# Substitutions in a minibinder against an actinomycete NUDIX hydrolase

Target, a NUDIX hydrolase from Actinomycetes: MYKPSLWPVSVKGVALDSKDRVLLLKNERSEWELPGGRLEVGAEGGGSAPADDSPTKALEREIAEETGWVVTAGTELAGGTWIYEPLPGRRVLIVTYGCTVLTPDRDPALSHEHKEIGLFRRSEVDALNMPVGYKQSIAAWYGHPQR

Starting binder, 91 residues: MKKTITIENEDGVLHTFEPDGPILARQDPDDPNKVSVSMTLKDIGSDIELVVSKEIHIKDGPVGFKIFAEILSKMNNGIKTEEELLEILNQ

Predicted complex (target, then binder):
Amino acid sequence: MYKPSLWPVSVKGVALDSKDRVLLLKNERSEWELPGGRLEVGAEGGGSAPADDSPTKALEREIAEETGWVVTAGTELAGGTWIYEPLPGRRVLIVTYGCTVLTPDRDPALSHEHKEIGLFRRSEVDALNMPVGYKQSIAAWYGHPQR
Amino acid sequence: MKKTITIENEDGVLHTFEPDGPILARQDPDDPNKVSVSMTLKDIGSDIELVVSKEIHIKDGPVGFKIFAEILSKMNNGIKTEEELLEILNQ
Repeated sequence: MYKPSLWPVSVKGVALDSKDRVLLLKNERSEWELPGGRLEVGAEGGGSAPADDSPTKALEREIAEETGWVVTAGTELAGGTWIYEPLPGRRVLIVTYGCTVLTPDRDPALSHEHKEIGLFRRSEVDALNMPVGYKQSIAAWYGHPQR
Repeated sequence: MKKTITIENEDGVLHTFEPDGPILARQDPDDPNKVSVSMTLKDIGSDIELVVSKEIHIKDGPVGFKIFAEILSKMNNGIKTEEELLEILNQ
């Protein structure tokens, strides 16, 4: 049984193309968000589900499924862990990684899960209709010495 | 491969635990900076549950999520006792 005080954990990635632009997806609420998804380990919903070997492997799989980009997720970003509340009473703990894109010249491909995909320069990010937690995570990766 | 933790209790009995449900977060009702992240595991041979939980301080420094990643990476061969599990959790 779901308890109101228990929420899922999602892993999110900051991934940049060869022109230093960040990959974002537009969700059903017309907000931009980082790619990624719910962290799942073990059985789900009373049935068997595959478990990823680590949070970073889950993120790499989700990004490939959502966008077609192949990435390596490595650096957990300072300030990239935050509580997202898209609707009253609906919360998700977001944990964010900096990603290295192995296919930086490939155009991303929109999946059925989102309405739009976009590549944005750092200078464009602050004006996007996007929660501040994602904006802070993006800034952290652009300033990261391992980028 | 199915991820498990096999722990020998004080009586020498082995219990093999596998994850039972998603990783969940809960915010402390009195401190919005504190979040507990937990994973429930179930003994495959009984109704015994093991709840692995770590408190994360969102605004004050490094997050504790790496500890869950370490537990996941050490399942099947890297955790043999409750003491070893607690050592990872107390880092």

The site combined a strand edge at target Trp7 with a hydrophobic surface including Val9, Leu39, Val41, Pro55, Ile83, Leu93 and Val95. The binder met it mainly with its third strand, the preceding loop and its first helix.

All structures and effects on binding were computed, not measured. Each step modified the incumbent, the best design up to that point, and was compared with it.

## The pairing strand and the neighboring helix

Step 1, A25M, was predicted to diminish binding greatly. Binder Ala25 had formed a backbone hydrogen bond with target Trp7 and rested against Trp7 and Leu93. The methionine variant could not be placed reliably on the target, so its contacts offered no explanation.

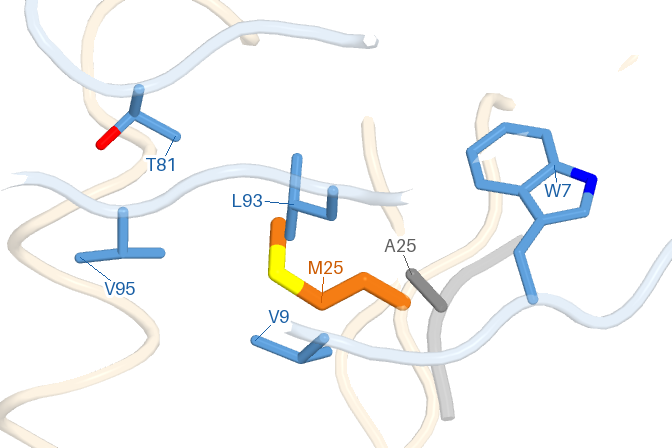
A25M laid onto the earlier pose, with the old side chain gray, the new one orange, and target Trp7, Val9 and Leu93 among the blue residues. Only one of the repeated predictions is pictured each time, with dashes for its possible hydrogen bonds; only those that persist from model to model count as bonds in the text.

Step 2, L24H+A25I, gave weaker predicted binding. These adjacent binder strand positions had contacted target Leu6, Trp7 and Leu93, and the new arrangement was uncertain. Either a more polar residue at 24 or a branched one at 25 could have been responsible.

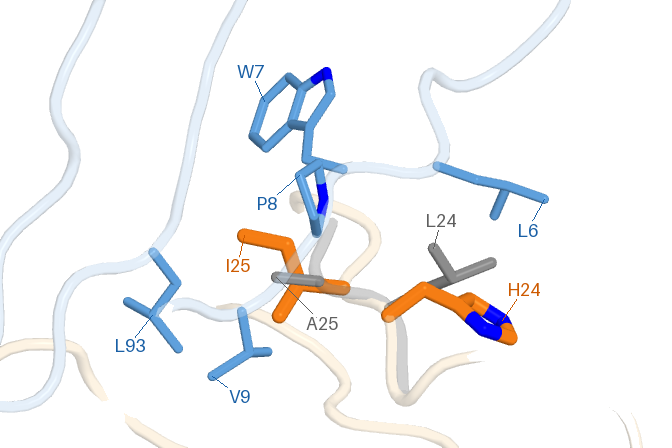
L24H+A25I beside target Leu6, Trp7 and Leu93.

In step 3, A25K+V63M, the modelled interaction became much weaker. Binder Val63, in the first helix, had no consistent target contact. Placing a charge beside target Trp7 and Leu93 therefore seemed the likelier cause, though there was no trustworthy pose to check. The starting design remained the incumbent.

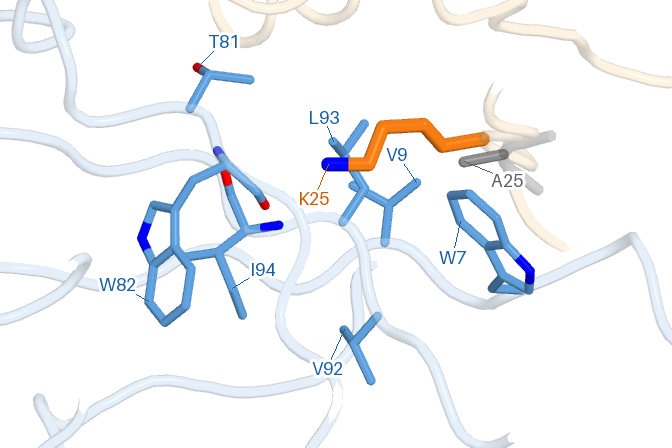
A25K laid onto the earlier pose, near target Trp7, Val9 and Leu93.

Step 4, R26E+G61V, was predicted to boost binding and became the incumbent. Binder Glu26 kept arginine's contact with target Leu6 and added a hydrogen bond to Ser5. In the helix, binder Val61 reached target Thr81 and Leu93, where glycine had offered no side chain.

The binder loop also gained hydrogen bonds, from Asp20, Gly21 and Ile23 to the backbone of target Glu44, Val41 and Leu39, respectively, while binder Ala69 left target Pro55. This step alone could not divide the credit between the substitutions.

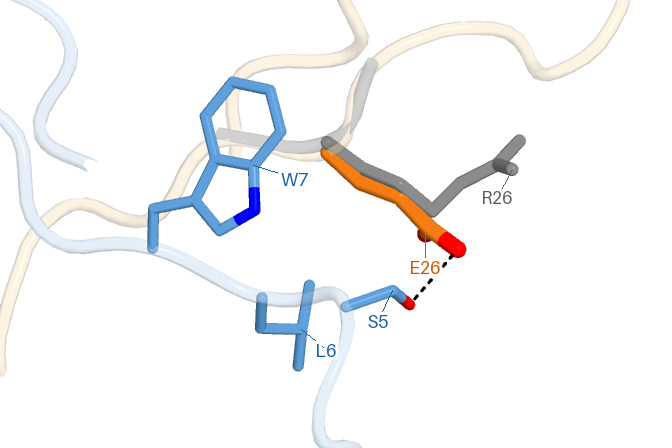
R26E beside target Ser5, Leu6 and Trp7.

With step 5, A25Y+F65M, predicted binding was stronger, and both substitutions were carried forward. Binder Tyr25 preserved the backbone bond to target Trp7 and spread across Trp7, Pro8, Val9, Ile83, Val92 and Leu93. In the helix, binder Met65 retained phenylalanine's contacts with target Leu39, Pro55 and Val95, but not Val9. Binder Gly21 gained a backbone bond to target Gly42, and binder Lys3 a salt bridge to target Asp53.

A flat ring may have suited the surface at position 25 better than the aliphatic chains tried earlier, although tyrosine's contribution was not isolated.

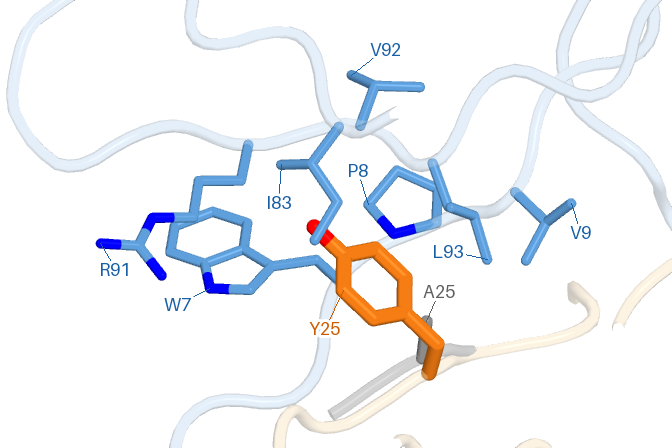
A25Y among target Trp7, Pro8, Val9, Ile83, Val92 and Leu93.

Step 6, Y25W+A69M, made the modelled interaction far weaker. Binder Trp25 kept the backbone bond, but its side chain lay against only target Val9 and Leu93. Binder Met69 extended the helix's contact from target Ser54 to Asp53 and Pro55, while the loop's bond to target Gly42 disappeared. The larger ring perhaps fitted poorly, or methionine may have displaced the helix.

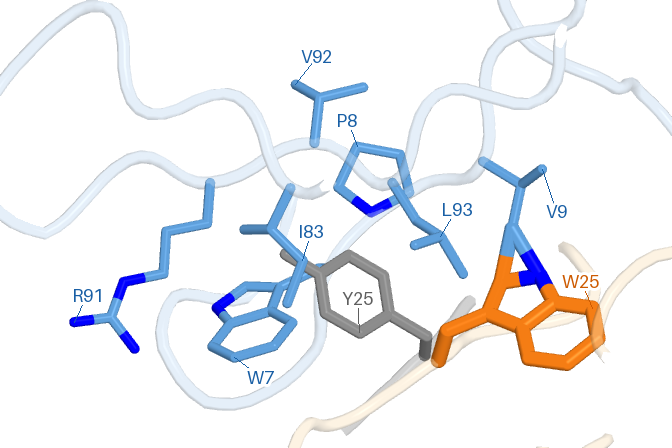
Y25W with target Trp7, Val9, Ile83 and Leu93.

Step 7, K3Y+L24K, was predicted to diminish binding sharply. It removed the binder charge that had paired with target Asp53 and put a lysine where binder Leu24 had covered target Leu6 and Trp7. Both changes were plausibly costly, but no dependable model of the complex emerged.

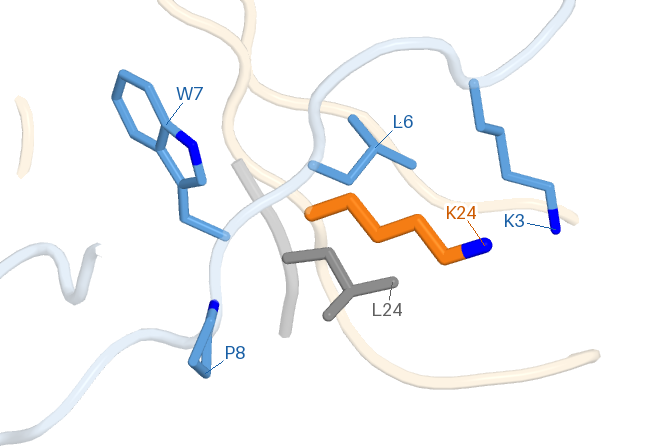
L24K near target Leu6, Trp7 and Pro8.

## The helix face and the binder loops

Step 8, V61G, left predicted binding weaker. Binder Val61 had leaned on target Leu93, whereas glycine only grazed Thr81, and the loop's bond to target Gly42 was lost. This single reversal isolated the valine's value in the incumbent and suggested that it had contributed in step 4, probably through hydrophobic packing.

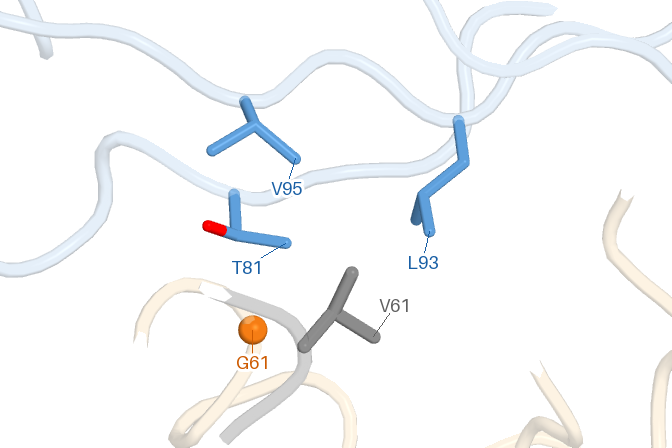
V61G beside target Thr81, Leu93 and Val95.

In step 9, D20V+P62L, predicted binding was much weaker. In the incumbent, binder Asp20 had hydrogen-bonded to the backbone of target Gly45, and binder Pro62 had sat against target Glu76 and Val95. Valine's side chain cannot form hydrogen bonds, and proline often suits a helix's first turn, but the variant's placement was too uncertain to support either explanation.

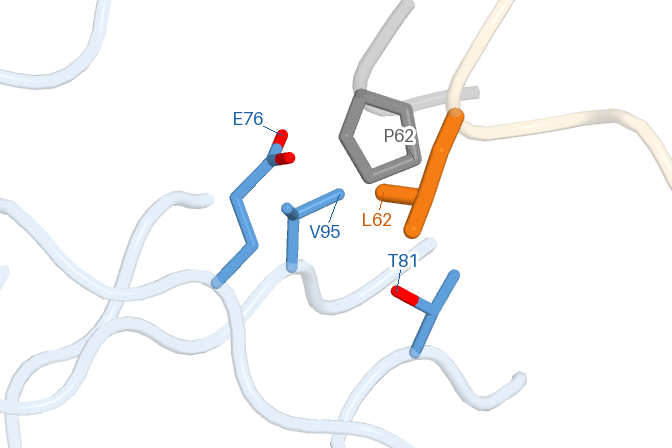
P62L with target Glu76, Thr81 and Val95.

Step 10, P22H+M65W, greatly weakened the modelled interaction. Binder His22 exchanged proline's contact with target Glu44 for Glu40 and a hydrogen bond to Arg38. Binder Trp65 added target Val9 and a hydrogen bond to Glu76.

Despite these and other gains, the loop lost backbone bonds to target Gly42 and Val9, and the salt bridge to target Asp53 broke. A bulky ring or a loosened loop may have shifted the binder: new contacts can come at the expense of existing ones.

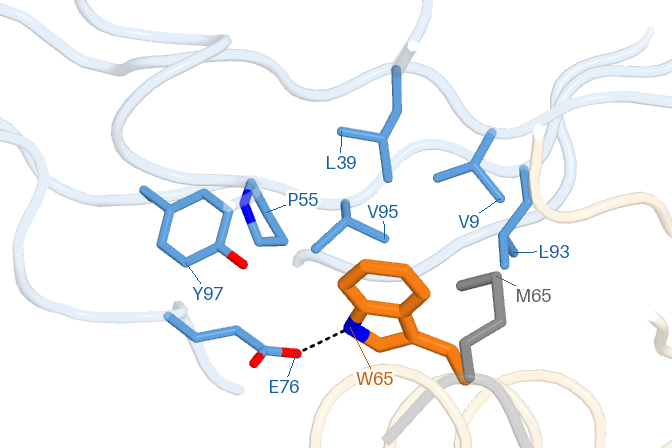
M65W, with the old binder laid onto the new pose, among target Val9, Leu39, Pro55, Glu76 and Val95.

Step 11, D20A+P29E, left predicted binding about the same, and the incumbent stayed. Binder Ala20 lost the bond to target Gly45 and only skimmed Val41, Gly42 and Ala43. Binder loop position 29 made no lasting target contact before or after, and binder Met65 lost target Leu39 and Val95. The aspartate's hydrogen bond appeared dispensable, so its loss alone was unlikely to explain step 9.

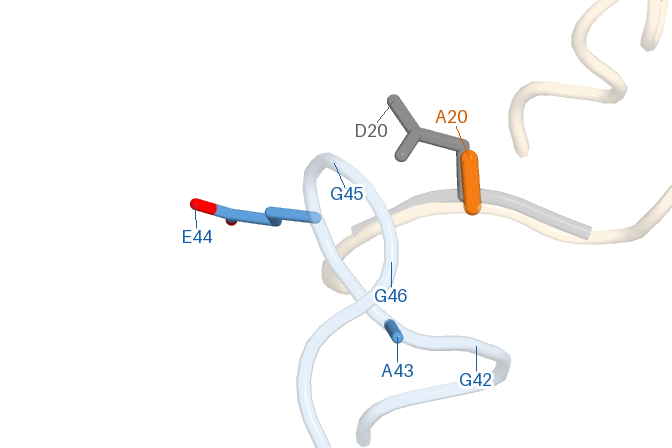
D20A beside the target loop from Gly42 to Gly46.

## The target's strand edge and the adjoining surface

After step 12, P22G+E26D, predicted binding was far weaker. Binder Gly22 gave up target Glu44 and merely brushed Val41. Binder Asp26 lost target Leu6 but hydrogen-bonded to Tyr2 and the Ser5 backbone, while binder Gln27 left target Ile83. Glycine may have made the loop costlier to order, or the shorter acid may have pulled the strand out of position.

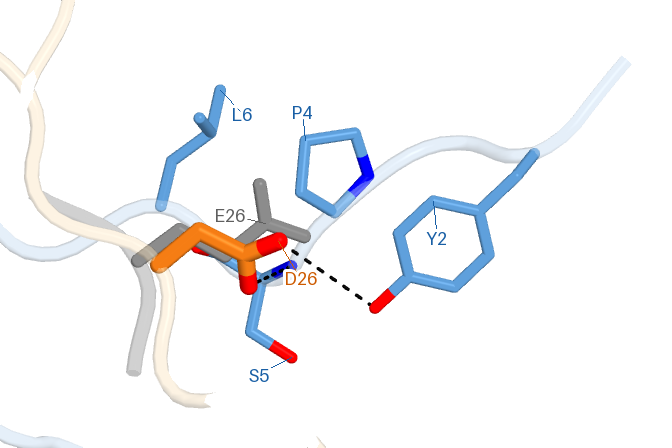
E26D near target Tyr2, Pro4, Ser5 and Leu6.

Step 13, G21S+Y25L, was predicted to diminish binding severely. Binder Gly21 had made backbone bonds to target Val41 and Gly42, and binder Tyr25 had covered the patch around target Trp7 and Leu93. No convincing pose was found. Serine might have resisted a backbone shape open to glycine, and leucine lacked tyrosine's broad face.

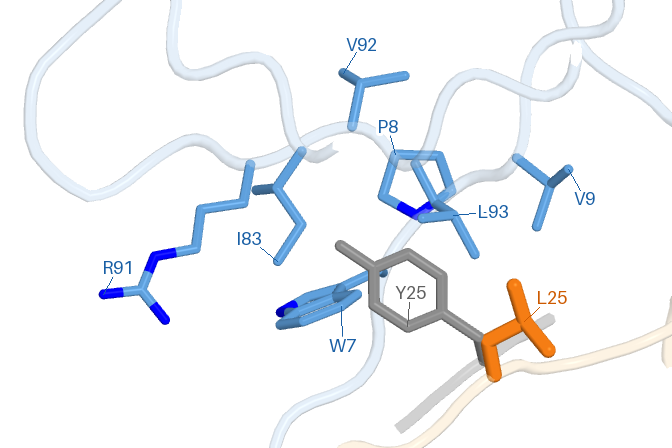
Y25L among target Trp7, Val9, Ile83 and Leu93.

Step 14, P22E+Q27K, produced a weaker modelled interaction. Binder Glu22 formed a salt bridge with target Arg38 but also approached the like charge of Glu40. Binder Lys27 still touched target Ile83 but lost glutamine's hydrogen bond to Arg91, and binder Ile58 and Leu72 lost target Ile83 and Val41, respectively. Repulsion and lost contacts may have outweighed the new ion pair.

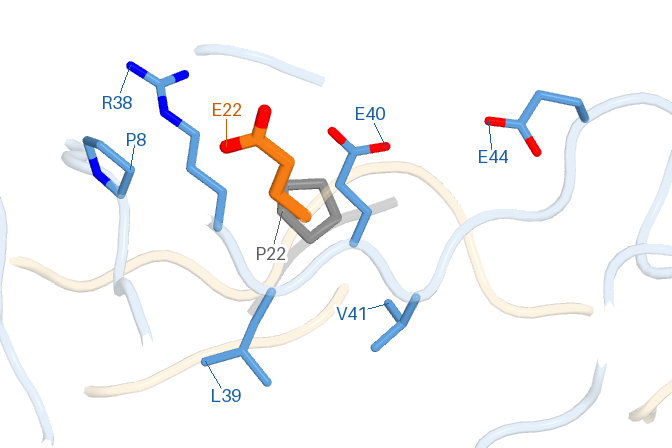
P22E beside target Arg38, Glu40 and Glu44.

With step 15, P29W, predicted binding was essentially unchanged, and the substitution was not kept. Neither side chain at this binder loop position engaged the target consistently. As in step 11, the position seemed tolerant because it lay outside the interface.

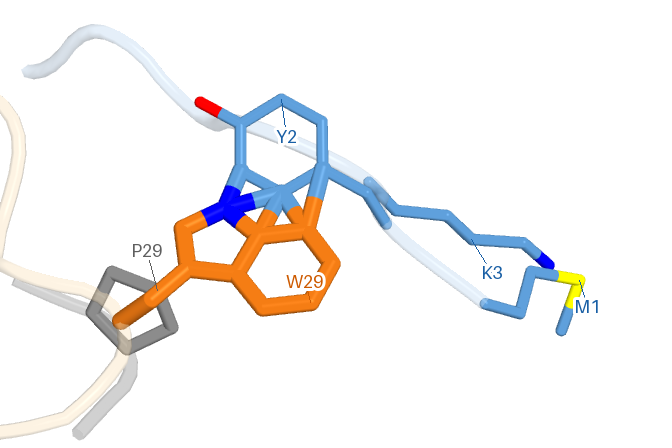
P29W with target Met1, Tyr2 and Lys3.

Step 16, G21S+L72E, gave much weaker predicted binding. Both binder positions had engaged target Val41, Gly21 through its backbone and Leu72 through its side chain. The variant's pose was unresolved, so a strained loop and a charge beside the nonpolar valine remained only possible causes.

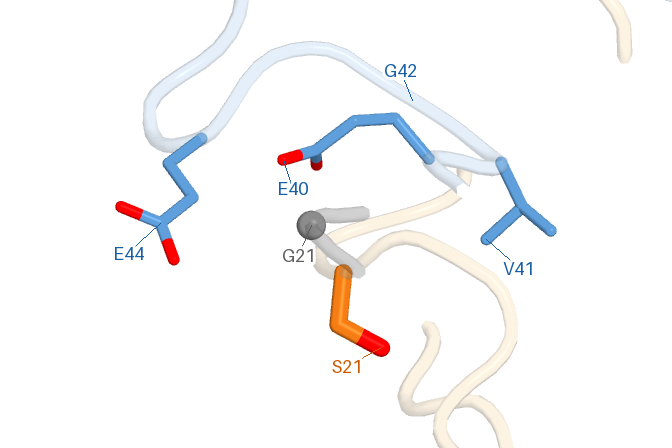
G21S laid onto the earlier pose, near target Glu40, Val41, Gly42 and Glu44.

Step 17, M65L, strengthened the modelled interaction and became the incumbent. Like methionine, binder Leu65 contacted target Leu39, Pro55 and Val95, while binder Val61 regained target Thr81. Such similar contacts explained little. Leucine, with fewer rotatable bonds, may have filled the space at a lower cost in flexibility.

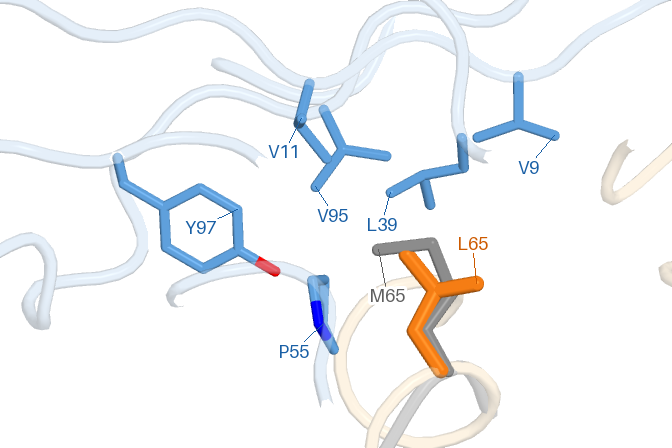
M65L among target Leu39, Pro55 and Val95.

## The whole interface

The best design came from step 17 and carried A25Y+R26E+G61V+F65L relative to the start. Its predicted binding was far stronger than the starting design's, and its interface was modelled with confidence.

Final binder: MKKTITIENEDGVLHTFEPDGPILYEQDPDDPNKVSVSMTLKDIGSDIELVVSKEIHIKDVPVGLKIFAEILSKMNNGIKTEEELLEILNQ

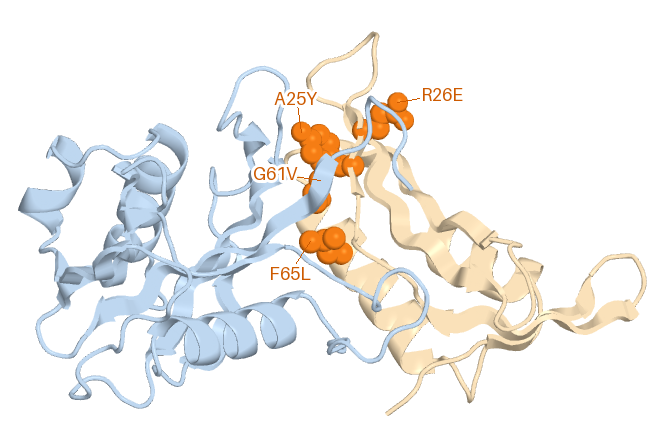
The final complex, with the target pale blue, the binder pale orange and the side chains that differ from the start as orange spheres.

The predictions favored a binder whose backbone paired with target Trp7, Val9, Leu39, Val41 and Gly42, supported by well-fitted hydrophobic side chains. On the binder, that meant tyrosine at 25, valine at 61 against target Leu93, and leucine at 65 against target Leu39, Pro55 and Val95. Single substitutions supported the last two directly.

The favored binder also had Gly21 and Pro22 in the loop, nonpolar Ile23, Leu24 and Leu72, and polar Lys3, Glu26 and Gln27 facing target Asp53, Ser5 and Arg91, though none of these was tested alone. Binder position 29 was permissive, and position 20 accepted alanine.

The predictions disfavored methionine at binder position 25. They also disfavored paired changes that put isoleucine, leucine, lysine or tryptophan there, placed tryptophan at 65, introduced charge at 24 or 72, or replaced Gly21, Pro22 or Pro62. Shape and preserved backbone pairing appeared to matter more than added bulk.